A minibinder against L-threonylcarbamoyladenylate synthase

The target is L-threonylcarbamoyladenylate synthase from Williamsoniiplasma, an enzyme that makes a precursor for tRNA modification.

Target sequence, possibly a single domain: MLTKEQIAKAVANLKDNKIIILPTDTIYGLSSIVNITNKIRINELKKADKNKELITLFSKYKQLKNVVKIDKEIKKFIKTHQNTTIILKTQNGTIALRRPKRKDLNKIINQVGLIYSTSVNTHGAAPLFSQFELKTFHKTVNLYFDREYNATPSRIFDWENKVWVR

Starting binder, 86 residues: SLAEVHRAVYERLSRILREGQLESVDDLNRAIERFRREGASPEEIREAKKAYVKALVLGWLDGDIDSETFHRLYRRMEALFKRLMG

A model of the two together, with the target as the first chain:
Amino acid sequence: MLTKEQIAKAVANLKDNKIIILPTDTIYGLSSIVNITNKIRINELKKADKNKELITLFSKYKQLKNVVKIDKEIKKFIKTHQNTTIILKTQNGTIALRRPKRKDLNKIINQVGLIYSTSVNTHGAAPLFSQFELKTFHKTVNLYFDREYNATPSRIFDWENKVWVR
Amino acid sequence: SLAEVHRAVYERLSRILREGQLESVDDLNRAIERFRREGASPEEIREAKKAYVKALVLGWLDGDIDSETFHRLYRRMEALFKRLMG
């Protein structure tokens, strides 16, 4: 669990439109407030294609109000499926969403709104998980660390087609 | 046919098919063309759609396919399988 001080600093940096490293349910993630500029900035840090899609984390359904319709069946699915990214159609495209189970991460998301999350690595390399590797990933990217996490990546379910992608 | 599918999607689809769902991309193509002419089993259609969805979504999330290309191919895939099921 992140401390209250770490949560407050993470919230402040995210509100200041900075990219930071946060623990998630599975591994550490590069995170920022959701906008097109930050997607590009994160992908540039990873040496990935600028338009590579990132998973969006949310904590409360109201945060999705102007992004994607979440009906009763989708809410039930998210509630009953841990560590699962759901692929949903939006008005203008498609979104990859996950609701983390971590209470500390949810406190951050509650205060800042939707955040991107992607593995801490250059594109094509294995994700970093040790404190030293994470801290030295990039000089301008602050790490908020509680312990090492090296769990399996999230499952992925395509809601529209009812297919488990992985 | 799969010639209309983005190169990255085709490559991922080939790997998925070889790993045990269908024998090859050519088998998938033949099943789709046969369905257009005479009909395929519901199981064949279901497995073909599953393979396409996996290839498109993983290609998109791994950055092999940008979002504009993904949306175009995803809609094309949906239209194709709607006709095949329909």

The site combines target strand residues I87, T94, I95, D158, V163 and V165 with loop residues K52, E53 and G93 and helical residues E160 and N161. The binder meets it with helices 3 and 4. All structures here are computed, and each change in binding is a prediction rather than a measurement. Every variant is made from the template, the best design so far.

The first variant is L61→R/D66→Q. Binder L61, in helix 3, rests against target E53 and has a backbone hydrogen bond with target K52, while loop residue D66 has no stable contact. The predicted loss is large, and no reliable bound structure emerges. Arginine may fit poorly in the leucine's place, though the two mutations are not separated.

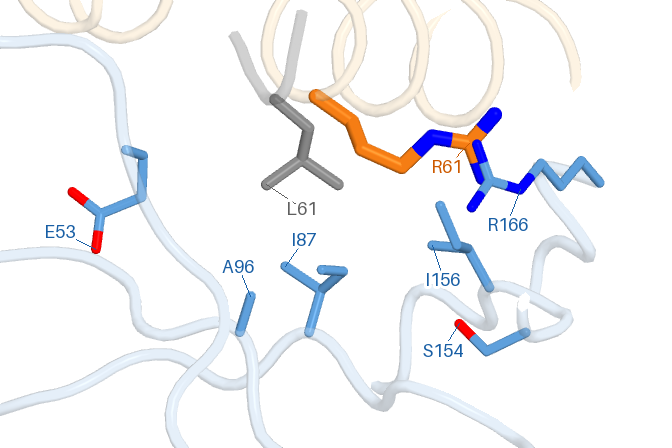
L61→R overlaid on the template's pose near target E53, I87 and I156, with the old side chain gray, the new one orange and target residues blue. Dashes in these pictures mark polar contacts in a single prediction; the description keeps to bonds found in a majority of the models.

M77→S changes a helix 4 methionine that only grazes target N161. It comes out ahead in the prediction and becomes the template. The serine has no lasting contact, and binder K49 loses its hydrogen bond to N161, so the contacts do not explain the gain.

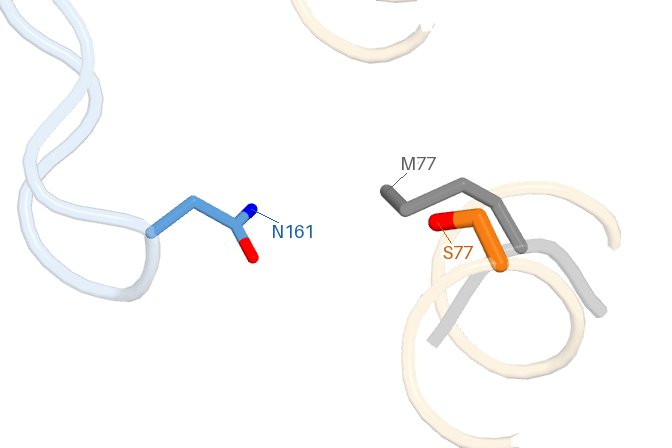
M77→S beside target N161.

In S24→E/H71→E, the serine in helix 2 has no regular partner, and the histidine in helix 4 lies against target G93. The calculation favors the pair, and both are carried forward. Binder E71 keeps the G93 contact and adds hydrogen bonds to target T94, including its backbone. A carboxylate is a good acceptor, making this the likelier source of the gain, since binder E24 stays unengaged.

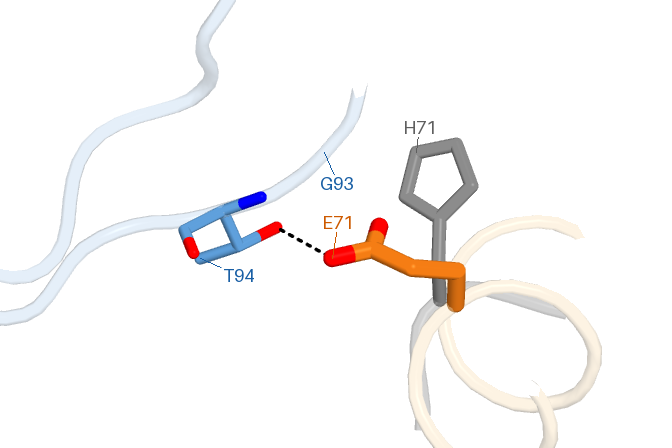
H71→E with target G93 and T94.

E78→L replaces a helix 4 glutamate that forms a salt bridge with target K89 but sits near the like charge of target E160. The mutation is predicted to be harmless, without benefit, and is not kept. Leucine lies against E160, and relief from repulsion may offset the lost bridge.

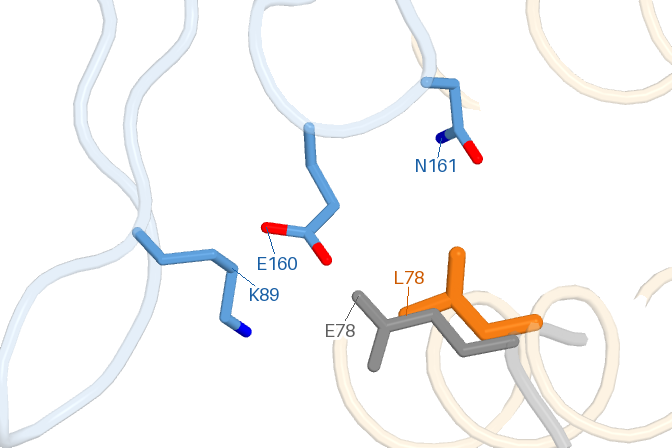
E78→L among target K89, E160 and N161.

W60→N/F70→T alters two aromatic residues. Binder W60, in helix 3, spans target E53, I87, T94 and I95, and binder F70, in helix 4, touches T94. The variant falls far behind in the prediction and cannot be placed on the target with confidence. Small polar side chains probably cannot replace so much nonpolar surface.

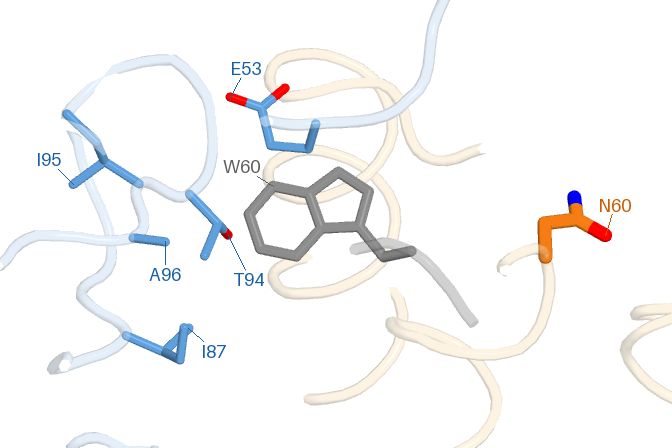
W60→N overlaid on the template's pose, with target E53, I87, T94 and I95.

Y74→R/R75→E/S77→Q/E78→L reworks helix 4. Binder Y74 hydrogen-bonds to target D158 and N161, binder E78 pairs with target K89, and the other two have no stable contacts. The result is a predicted gain, and all four enter the template. R74 forms salt bridges with target D158 and E160, while L78 rests on E160. Binder Q77 hydrogen-bonds to N161, and binder K49 to its backbone. Adding a cation and removing a nearby anion plausibly suits this acidic patch.

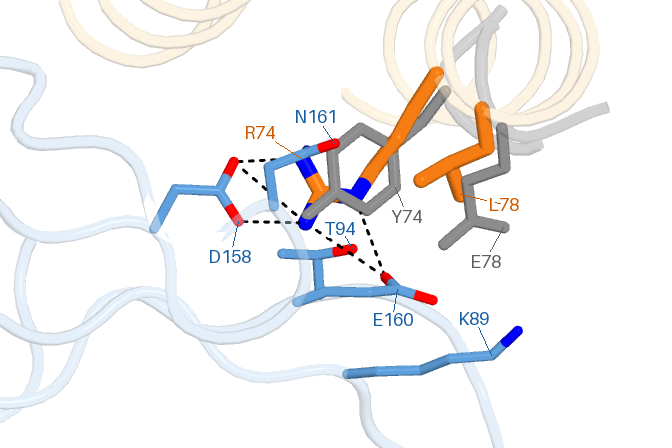
Y74→R and E78→L with target K89, D158, E160 and N161.

Next comes L58→Q/R74→H/Q77→I/L78→N. Binder L58, in helix 3, touches target V165, and the others engage target D158, E160 and N161. The calculation disfavors the set. Binder H74 and N78 make hydrogen bonds in the acidic patch, but the bridges from position 74 vanish, I77 has no partner and Q58 hardly reaches the target. Neutral hydrogen bonds may be a poor exchange for charge pairs here.

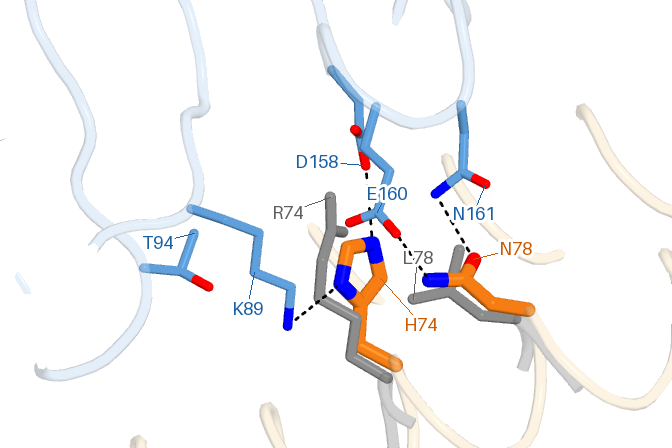
R74→H and L78→N facing target D158, E160 and N161.

V57→M/R74→N changes a helix 3 valine lying on target I87 and V165, along with the bridging arginine. This variant comes out behind in the prediction. Methionine keeps the valine's contacts and adds target D158, whereas asparagine only brushes target E160 and N161. The missing salt bridges are the likelier cause.

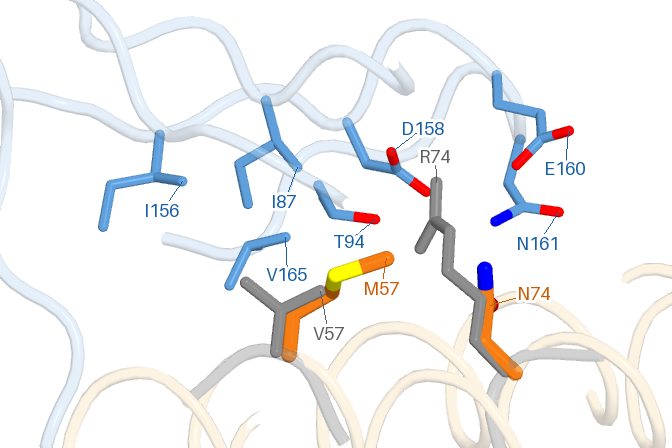
V57→M and R74→N with target I87, D158, E160 and V165.

In K49→E/E71→D/R74→K/L78→Q, the old residues contact, in order, target N161, G93 and T94, the two acids, and E160. Predicted binding is about unchanged, and the template stays. Binder K74 keeps both bridges and D71 still bonds to T94, though not to its backbone. Binder E49 loses the bond to N161, perhaps offset by new hydrogen bonds from binder R46 and Q78.

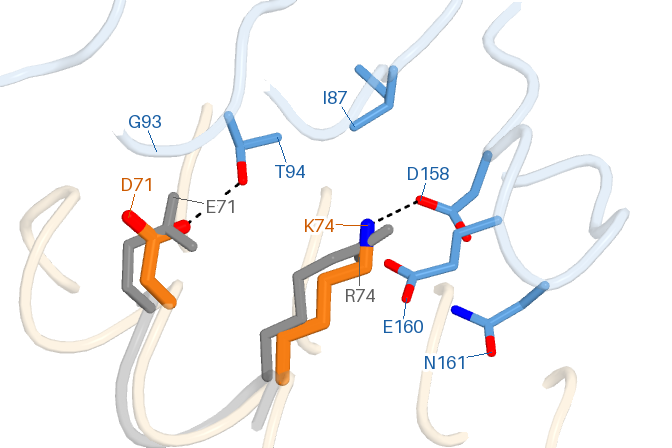
R74→K and E71→D with target G93, T94, D158 and E160.

F70→L exchanges the ring that touches target T94. The calculation is indifferent, so phenylalanine stays. Leucine makes the same contact, and binder W60 now also reaches target A96. An aromatic ring seems unnecessary at position 70.

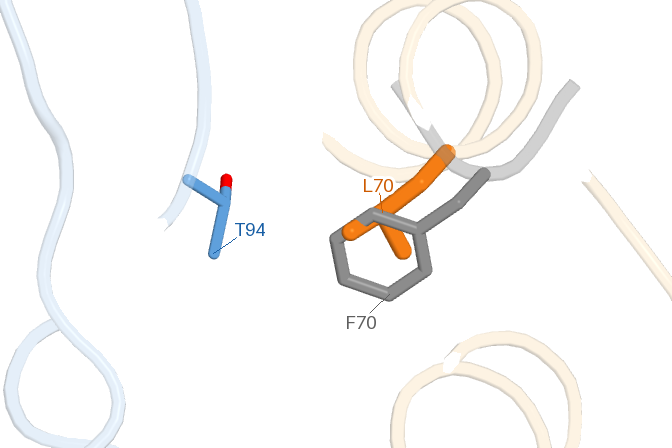
F70→L beside target T94.

K49→R/L58→W/W60→F/L61→F runs along helix 3. The lysine bonds to target N161, the leucines touch target V165 and E53 respectively, and the tryptophan covers target E53, I87, T94 and I95. A large predicted loss follows. Binder W58 and F61 find additional partners, but F60 no longer reaches I87 or I95, and binder E71 loses its bond to the T94 backbone. Bulk added elsewhere apparently does not make up for the disturbed fit.

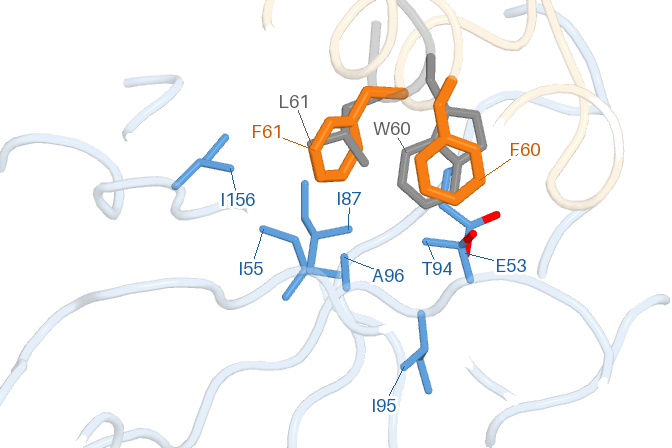
L61→F and W60→F among target E53, I87, T94, I95 and I156.

Q21→R/K49→M/A51→G/R74→K combines two noncontacting positions, in a loop and helix 3, with the lysine at target N161 and the arginine at the acids. It draws level in the prediction and is not adopted. Binder M49 lies against target N161 and V163, and binder K74 again holds both bridges, suggesting that either cation serves.

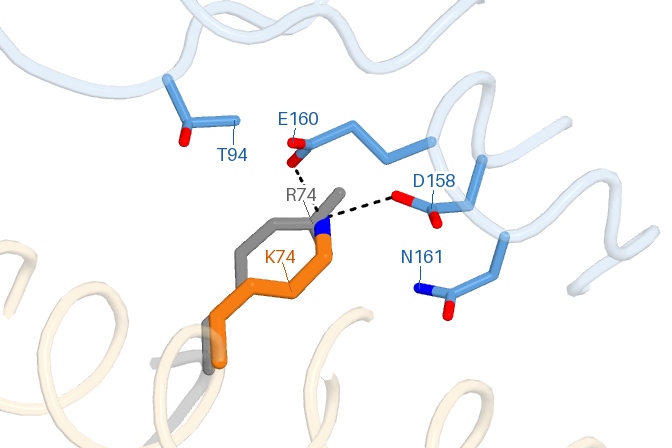
R74→K with target D158, E160 and N161.

V53→W acts on the binder's helix 3 valine, which sits against target D158, N161 and V163. It is predicted to be very harmful. The indole hydrogen-bonds to D158, but the V163 contact goes, and binder K49 and Q77 lose their bonds to N161. The large ring probably crowds a closely fitted spot.

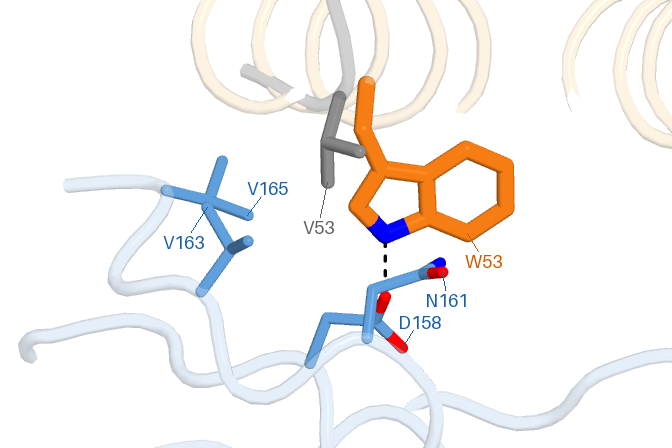
V53→W amid target D158, N161, V163 and V165.

V53→R/L78→T changes the same valine and the leucine resting on target E160. The calculation strongly disfavors it. Binder R53 touches only target N161, binder T78 makes no stable contact, and binder R74 loses its bridge to target D158. Even beside an acid, a long cation seems ill suited to the valine's space.

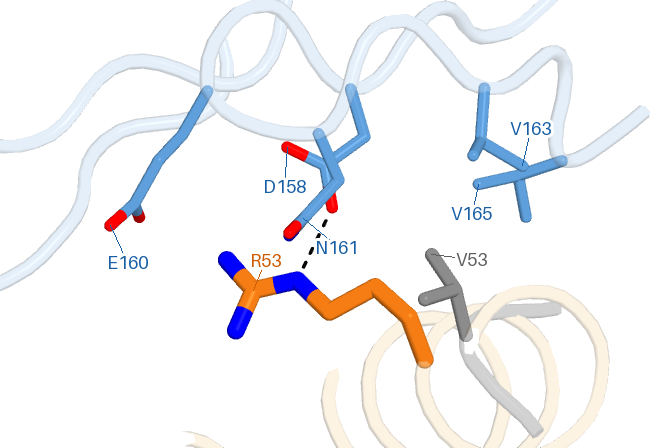
V53→R near target D158, E160, N161 and V163.

V53→I/W60→L alters that valine together with the tryptophan lying across target I87 and I95. The pair comes out far behind in the prediction. Isoleucine retains the valine's partners, while leucine keeps only target E53 and T94. Loss of the tryptophan's reach is a likely cause, although the extra methyl group at binder position 53 may contribute.

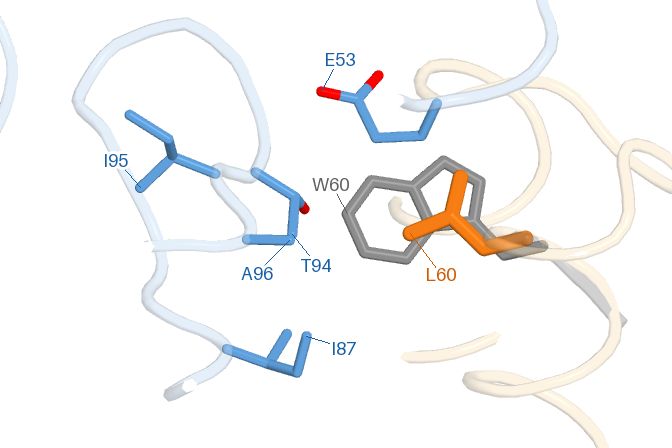
W60→L with target E53, I87, T94 and I95.

R74→I changes only the arginine that bridges target D158 and E160. The outcome is a predicted loss. Isoleucine scarcely meets the target, and new salt bridges from binder E71 and E75 to target K89 do not compensate. This single mutation supports the inference that positive charge matters at position 74.

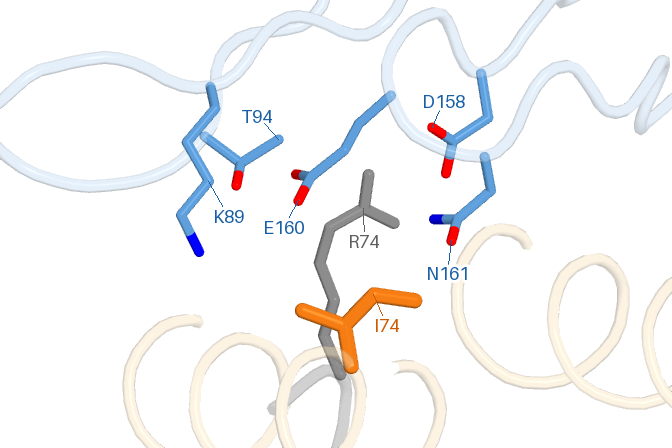
R74→I near target K89, D158, E160 and N161.

The best design is the template set by the sixth variant. It differs from the start by S24→E/H71→E/Y74→R/R75→E/M77→Q/E78→L, comes out far ahead of it in the prediction, and has a confidently modelled interface.

Final sequence: SLAEVHRAVYERLSRILREGQLEEVDDLNRAIERFRREGASPEEIREAKKAYVKALVLGWLDGDIDSETFERLRERQLALFKRLMG

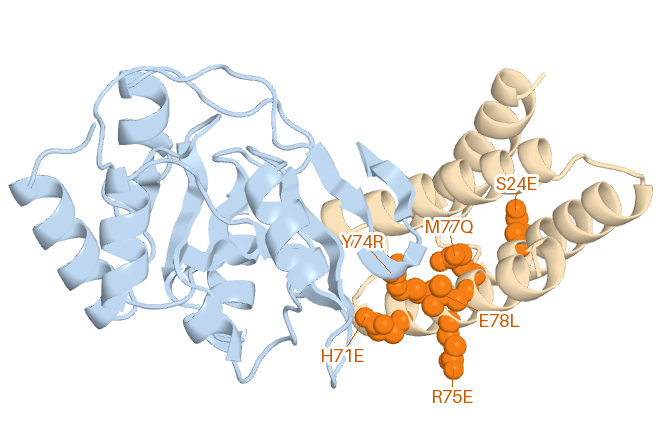
The final complex, with the target pale blue, the binder pale orange and side chains that differ from the start as orange spheres.

Against this target, the predictions favor a closely fitted nonpolar face on binder helix 3: a compact valine at 53, V57 and L58 over target V165, leucine at 61, and a tryptophan at 60 that reaches target I87 and I95. On helix 4 they favor arginine or lysine at 74 for target D158 and E160, a carboxylate at 71 for target T94, and phenylalanine or leucine at 70. Binder positions 49 and 78 appear more tolerant. The calculation argues against large side chains at 53 and uncharged ones at 74. Every variant replacing binder W60 or L61 also shows a large predicted loss, though neither is ever changed alone.